The target is a polyketide cyclase from Actinomycetes.

Target sequence: MGTFQFRDRWRLPIDVTTAYAVLADVDRYAEWWPQVRRIERLDDESGHAFVRSLLPYTLDLFLTREVADPVGLVLRVRIAGDLEGWSQWRLVADPDPHHPDRGQGTGRTVAEYTLAEYTQKAVVTAPGLRRLVPVAGAVLRANHRWMMRSGQRGLVARLRA

Starting minibinder sequence: SEEIRKELISLLAQLANPFGVPESEVIEVLSEIETLKELKKVVQVFIDYLSEAYADYKKGKKLDIPVNPTDESFNELVAQLQEVIAMPNNN

Folding the sequences together gives this model.
């Protein structure tokens, strides 16, 4: 009933190895993802992410690393707390169709791109937010879109700076 | 019906702005809601939560907001939103 699934794709102007390293570094998400207010690491595999929602309500998400596969290019975390479920990045190299590997011999920046596929399955467990269930998930979908558009803009801007 | 939709989105964006949500983000996100019926439900949820946040702010609770709303501006916008929500869902 309150289970939601999301799928998004970001096209990032960096190579897949760099994209993996950036997305794997959850501790730095607060530096470019405006709604990620704070990360509090508990150990090498877990921590809390405090994420501002569209409403003036900050979610406390306990994250546990489930997959960190630099060869398969998959990053997945288990989510508990105000949401229950998981989220995942799956990366694939996406050569610029206008610049497929040309210019690499100069050592200068030639735009390489990564398609970063985000998937999420979650249930709202925060008591105050559970009374939103009769709205058919419209609030969660709106919040998710806000998060993902803002995150993509923030990361692209950081990468260009 | 389209006028009602635009009015709801505009008023909610104005209501949410002092709470740290840029008006452009509210407009962009809410424009994706397909039906007026669903939009009214989402808008009512925002009104309820912002009203709770405002009541907490008035009681001295620190909120994650950059601007202080006033009773006059907040209550006027809520009243306008409630009038538009009450309009029929025809068209």

Nothing here is measured; every structure and every outcome is a computed prediction.

Q: The binder's Glu25, in helix 2, rests against target Trp146 and forms a salt bridge with target Arg153. Could you tell me whether Glu25Ile tends to improve or spoil predicted binding?

A: It seems to do neither, so the starting design remains the reference, the best design so far. Isoleucine gives up the salt bridge, stays against target Trp146 and reaches target Leu54. The added nonpolar contact may roughly repay the lost charge pair.

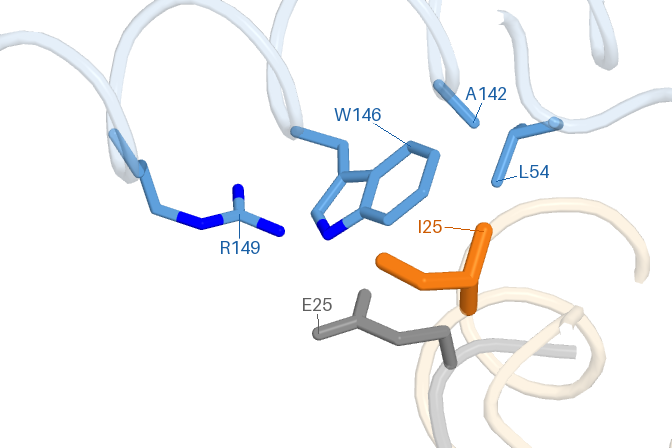
Glu25Ile near target Leu54 and Trp146, with the old binder laid onto the new pose, the old side chain gray, the new one orange and target residues blue. These views use one predicted model apiece and draw its polar contacts as dashes; a bond that most other predictions lack is treated as absent in the text.

Q: In binder helix 3, Val42 lies against target Ala138 and Val139, and Phe46 against target Leu54 and Leu55. How would you tag Val42Arg with Phe46Met: better, worse or tie?

A: Worse, by a wide predicted margin, and the reference stands. The variant cannot be placed on the target reliably, so its contacts are unknown. A long, charged arginine probably suits that nonpolar patch poorly, but this variant cannot separate the two changes.

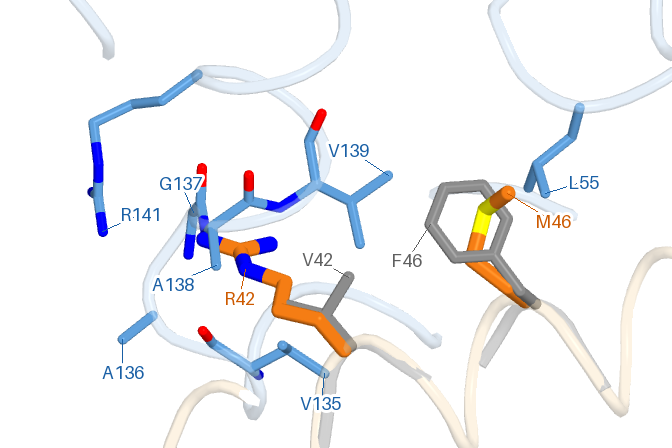
Val42Arg and Phe46Met, laid onto the earlier design's pose, near target Leu55, Ala138 and Val139.

Q: The binder's Lys41, in helix 3, only grazes target Val135. Does Lys41Ala make this a weaker binder?

A: No, a stronger one is predicted, and it becomes the reference. Alanine also just grazes target Val135. Elsewhere, binder Asp48 meets target Arg131, while binder Val45 leaves target Val139. These contacts do not clearly explain the gain; shedding a positive charge may help against so arginine-rich a site.

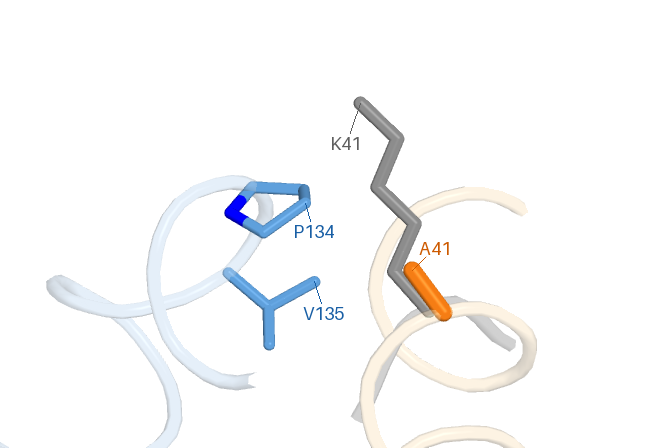
Lys41Ala beside target Pro134 and Val135.

Q: The binder's Ala16, in helix 1, makes no lasting contact with the target. Might Ala16Leu be expected to bind more poorly?

A: No; it is expected to bind far better, and Leu16 joins Ala41 in the reference. Leucine only brushes target Leu54, which seems too little for such a gain. However, binder Val21 now reaches target Trp146, binder Val29 meets target Arg145, and binder Asp64 gains a backbone hydrogen bond with target Arg37. The larger side chain may fill space within the binder and help seat its binding face.

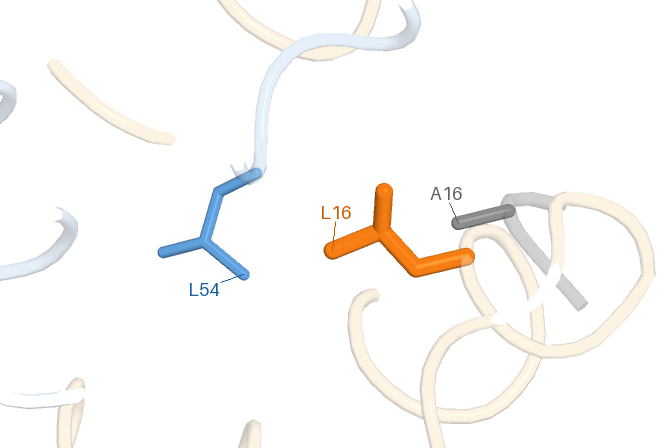
Ala16Leu beside target Leu54.

Q: Binder Leu16 brushes target Leu54, while binder Glu28, in helix 2, forms salt bridges with target Arg149 and Arg153. Leu16Asp with Glu28Asp: keep or toss?

A: Toss; predicted binding worsens sharply. Binder Asp16 has no lasting target contact, and the shorter Asp28 pairs only with target Arg149. Binder Asp64 also loses bonds to target Arg37, Arg38 and Thr58. Putting a charge where leucine helps so much is a plausible cause, though the shortened acid may share the blame.

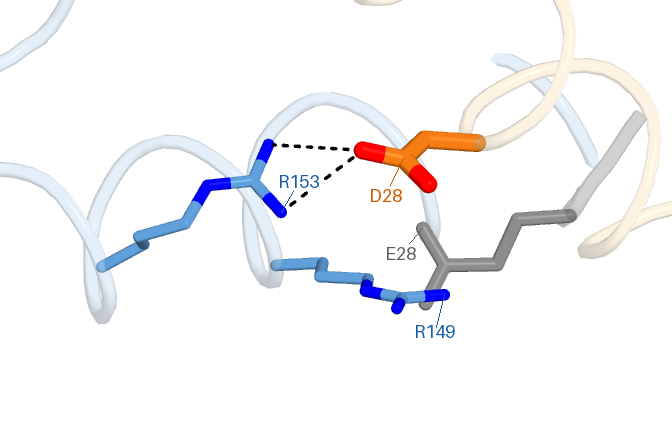
Glu28Asp with target Arg149 and Arg153.

Q: The binder's Ile65 sits in a loop, against target Arg52 and Pro56. What is Ile65Trp likely to do to binding?

A: Likely nothing, by the prediction, so the reference keeps isoleucine. Tryptophan touches the same target residues, while neighboring binder Asp64 rearranges at target Thr58 and loses its salt bridge to target Arg37. The position seems to have room for a large ring without profiting from it.

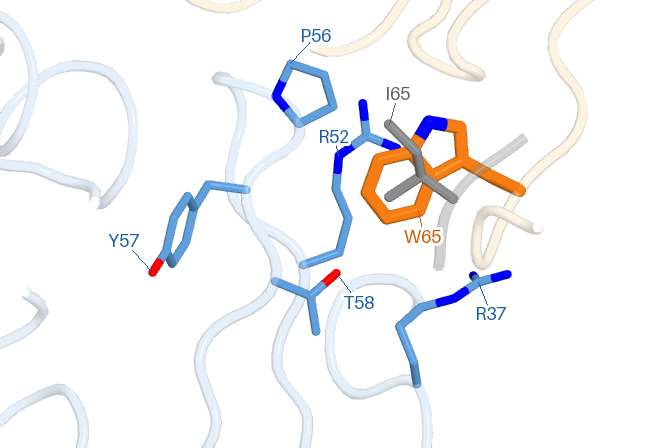
Ile65Trp among target Arg37, Arg52, Pro56, Tyr57 and Thr58.

Q: In binder helix 3, Leu50 leans on target Pro56, and Glu52 forms a salt bridge with target Arg131. Would you say that Leu50Arg with Glu52Tyr tends to improve or spoil binding?

A: It is predicted to spoil it badly, and neither change is kept. Binder Arg50 finds no steady partner on the target, and Tyr52 lies against target Arg131 with no charge to offer it. The pair removes a nonpolar contact and a salt bridge while making the binder more positive near target arginines; any of these could contribute.

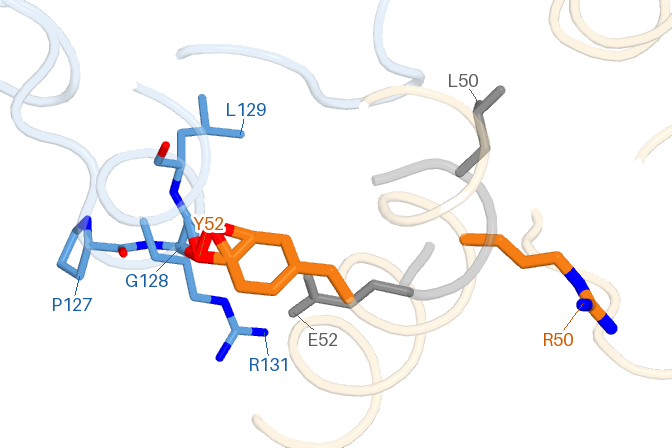
Leu50Arg and Glu52Tyr, with the old binder laid onto the new pose and target Gly128, Leu129 and Arg131 drawn.

Q: In the reference, binder Val42 nestles against target Val135 and Val139, and binder Ile65 against target Arg52 and Pro56. Which tag fits Val42Asn with Ile65Ala: better, worse or tie?

A: Worse, with a large predicted loss, so both are dropped. Binder Asn42 touches target Ala138 and Val139 and hydrogen-bonds to the latter's backbone, while Ala65 loses steady contact with the target. The new bond may not repay the cost of taking an amide out of water, and trimming the loop side chain may add to the loss.

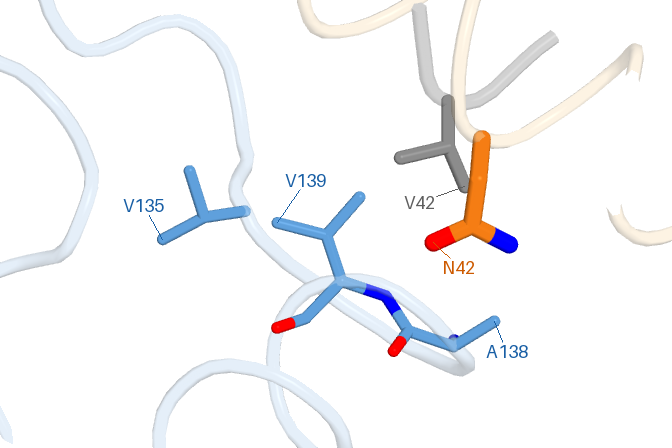
Val42Asn beside target Val135, Ala138 and Val139.

Q: The binder's Asp48, in helix 3, now makes only glancing contact with target Arg131. Does Asp48Asn weaken binding?

A: No, predicted binding is about unchanged, and the reference stays. Asparagine has no lasting target contact, and binder Tyr49 settles against target Gly128. The charge at position 48 appears to matter little, probably because it forms no steady salt bridge with the target.

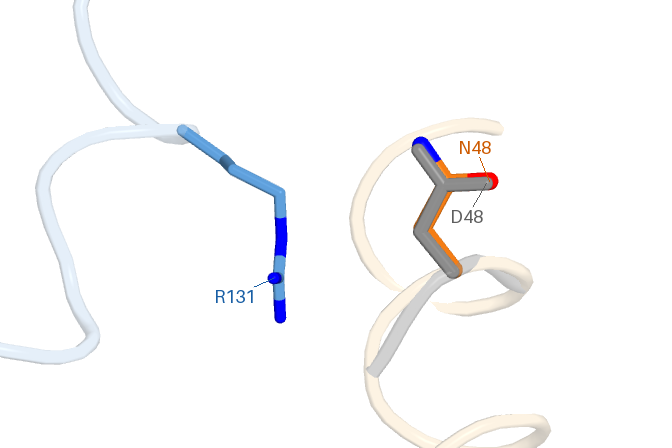
Asp48Asn near target Arg131.

Q: The binder's Phe19, in the loop after helix 1, makes a backbone hydrogen bond with target Arg52. Might we expect Phe19Gln to bind more poorly?

A: Yes, poorer binding is expected, so phenylalanine stays. Glutamine preserves the backbone bond, so the local contact does not explain the loss. Farther along, binder Asp64 loses its salt bridges to target Arg37 and Arg38. Perhaps the ring helps hold the binder's loops in position.

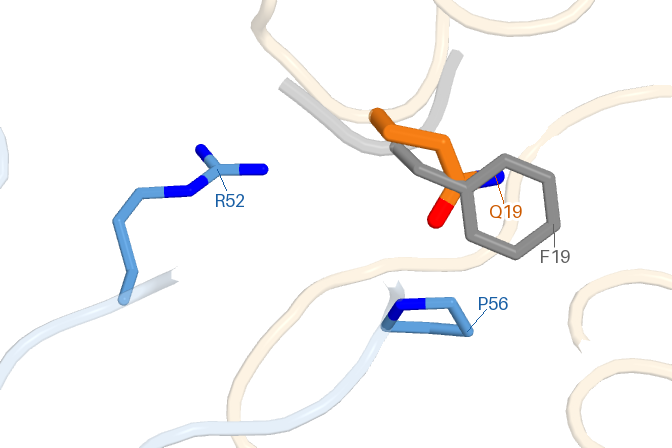
Phe19Gln near target Arg52 and Pro56.

Q: In binder helix 2, Glu25 now touches and hydrogen-bonds to target Trp146, and Val29 lies against target Arg145 and Trp146. Do we keep or toss Glu25Ile with Val29Phe?

A: Toss; computed binding is far worse. Binder Ile25 still touches target Trp146, without the hydrogen bond, while Phe29 switches to target Leu54, Val139 and Ala142. Binder Val21 leaves target Trp146, and binder Glu28 loses its salt bridge to target Arg153. Since Glu25Ile alone is a tie, albeit in the starting design, the likelier cause is a bulky ring disturbing the fit between the helices.

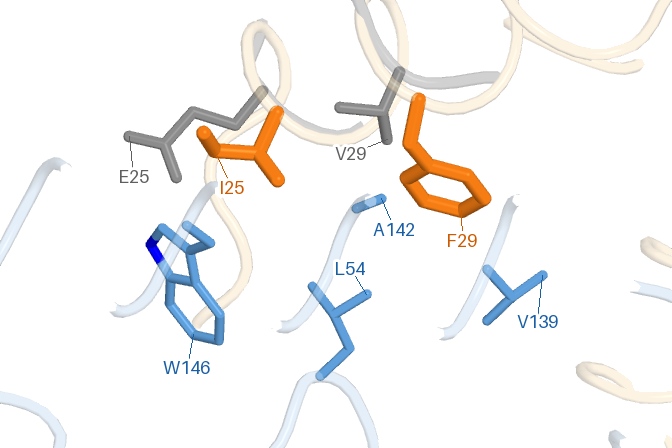
Glu25Ile and Val29Phe near target Leu54, Val139, Ala142 and Trp146, with the old binder laid onto the new pose.

Q: Consider binder Val42, in helix 3 against target Val135 and Val139. What is Val42Trp likely to do to binding?

A: Likely diminish it greatly, according to the prediction, so valine stays. Tryptophan touches target Ala136 and Val139, and the binder shifts on the target. Binder Val21, Val29 and Glu38 lose their packing against target Trp146, Arg145 and Ala138, respectively. Being hydrophobic is apparently not enough. With the arginine and asparagine variants, this suggests a spot that needs a side chain both small and nonpolar.

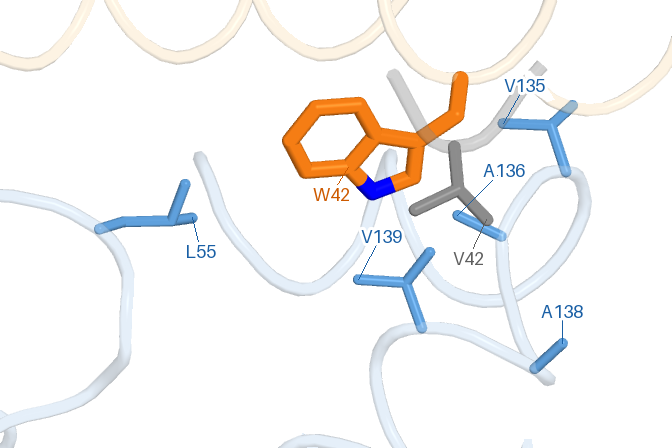
Val42Trp among target Leu55, Val135, Ala136, Ala138 and Val139.

Q: The binder's Gly20, a loop residue, lies just within reach of target Arg52. Can you tell me whether Gly20Tyr tends to improve or spoil binding?

A: It spoils predicted binding severely, and glycine is retained. Tyrosine still only skims target Arg52, while binder Asp64 loses its salt bridge to target Arg38 and its packing against target Thr58. These differences hardly explain so large a loss. Glycine allows backbone angles that other residues resist, and this loop may depend on them.

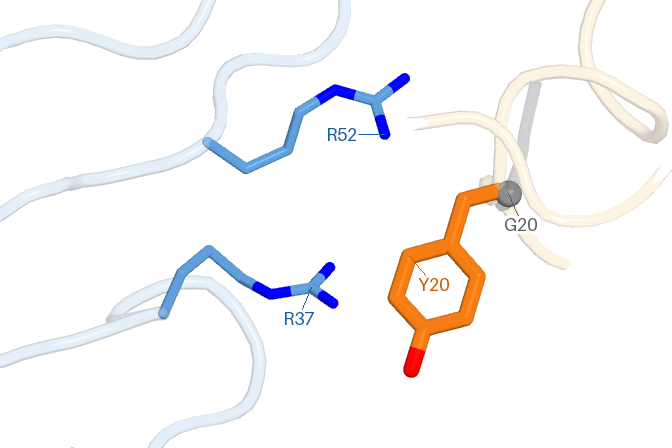
Gly20Tyr near target Arg37 and Arg52.

Q: The binder's loop residue Val21 touches target Leu54 and Trp146, and its Leu50, in helix 3, touches target Pro56. Better, worse or tie: how do you tag Val21Ile with Leu50Tyr?

A: Better, as computed, and the variant becomes the reference. Binder Ile21 keeps valine's partners and adds target Arg52. Binder Tyr50 spreads over target Leu54, Leu55 and Pro56, and hydrogen-bonds to target Arg52 and the backbone of Leu54. A ring tipped with a hydroxyl seems well matched to a loop offering both nonpolar side chains and polar groups, but neither change is tested alone, so the credit belongs to the pair.

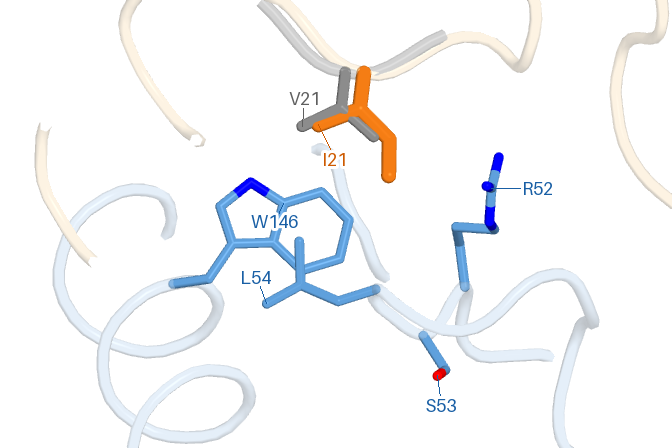
Val21Ile among target Arg52, Ser53, Leu54 and Trp146.

Q: The binder's Phe46, in helix 3, rests on target Leu54 and Leu55. Does Phe46Gly give a weaker binder?

A: No, modelled binding is about the same, and the reference keeps phenylalanine. Glycine has no steady target contact, while binder Asp64 regains its salt bridge to target Arg38. The contacts do not readily explain why losing a whole ring costs so little; binder Tyr50 may cover the same leucines well enough.

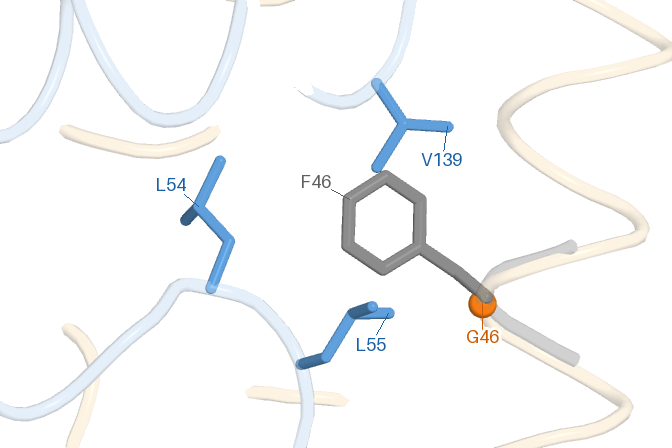
Phe46Gly near target Leu54, Leu55 and Val139.

The best design overall carries Ala16Leu, Val21Ile, Lys41Ala and Leu50Tyr, and is predicted to bind far better than the start, with a confidently modelled interface.

Final sequence: SEEIRKELISLLAQLLNPFGIPESEVIEVLSEIETLKELKAVVQVFIDYYSEAYADYKKGKKLDIPVNPTDESFNELVAQLQEVIAMPNNN

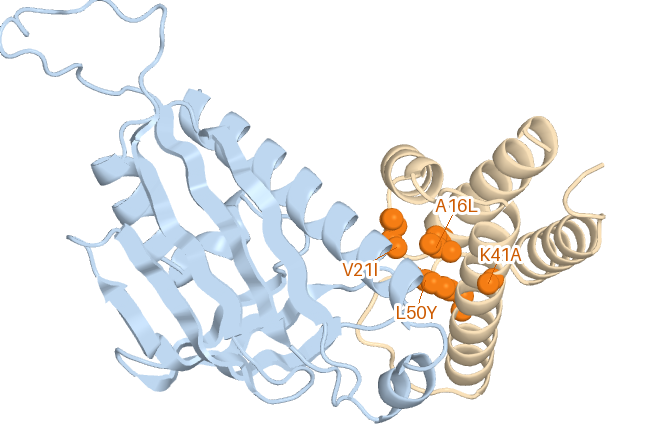
The whole final complex, with the target pale blue, the binder pale orange and the side chains that differ from the start as orange spheres.

What, then, does this target want? The predictions favor nonpolar cover for its Leu54, Leu55, Pro56, Val139 and Trp146. On the binder, that means compact side chains at Val29, Val42 and Val45, Ile21 together with the hydrogen-bonding ring of Tyr50, and further packing from Tyr49 and Ile65. Around these, acids meet the target's arginines: binder Glu28, Glu32, Glu38, Glu52 and Asp64 pair with target Arg153, Arg145, Arg141, Arg131 and Arg37, respectively, though none is tested alone.

The predictions also favor binder residues whose side chains meet the target little or not at all: leucine at 16, phenylalanine at 19, glycine at 20, and alanine over lysine at 41. Binder positions 25, 46, 48 and 65 each tolerate the single change tried there. They weigh most directly against bulk at 42, tyrosine at 20 and glutamine at 19. On the less certain evidence of paired changes, they also discourage a polar or charged residue at 42, a large ring at 29, an acid at 16, and changes that make the binder more positive where it faces the target's arginines.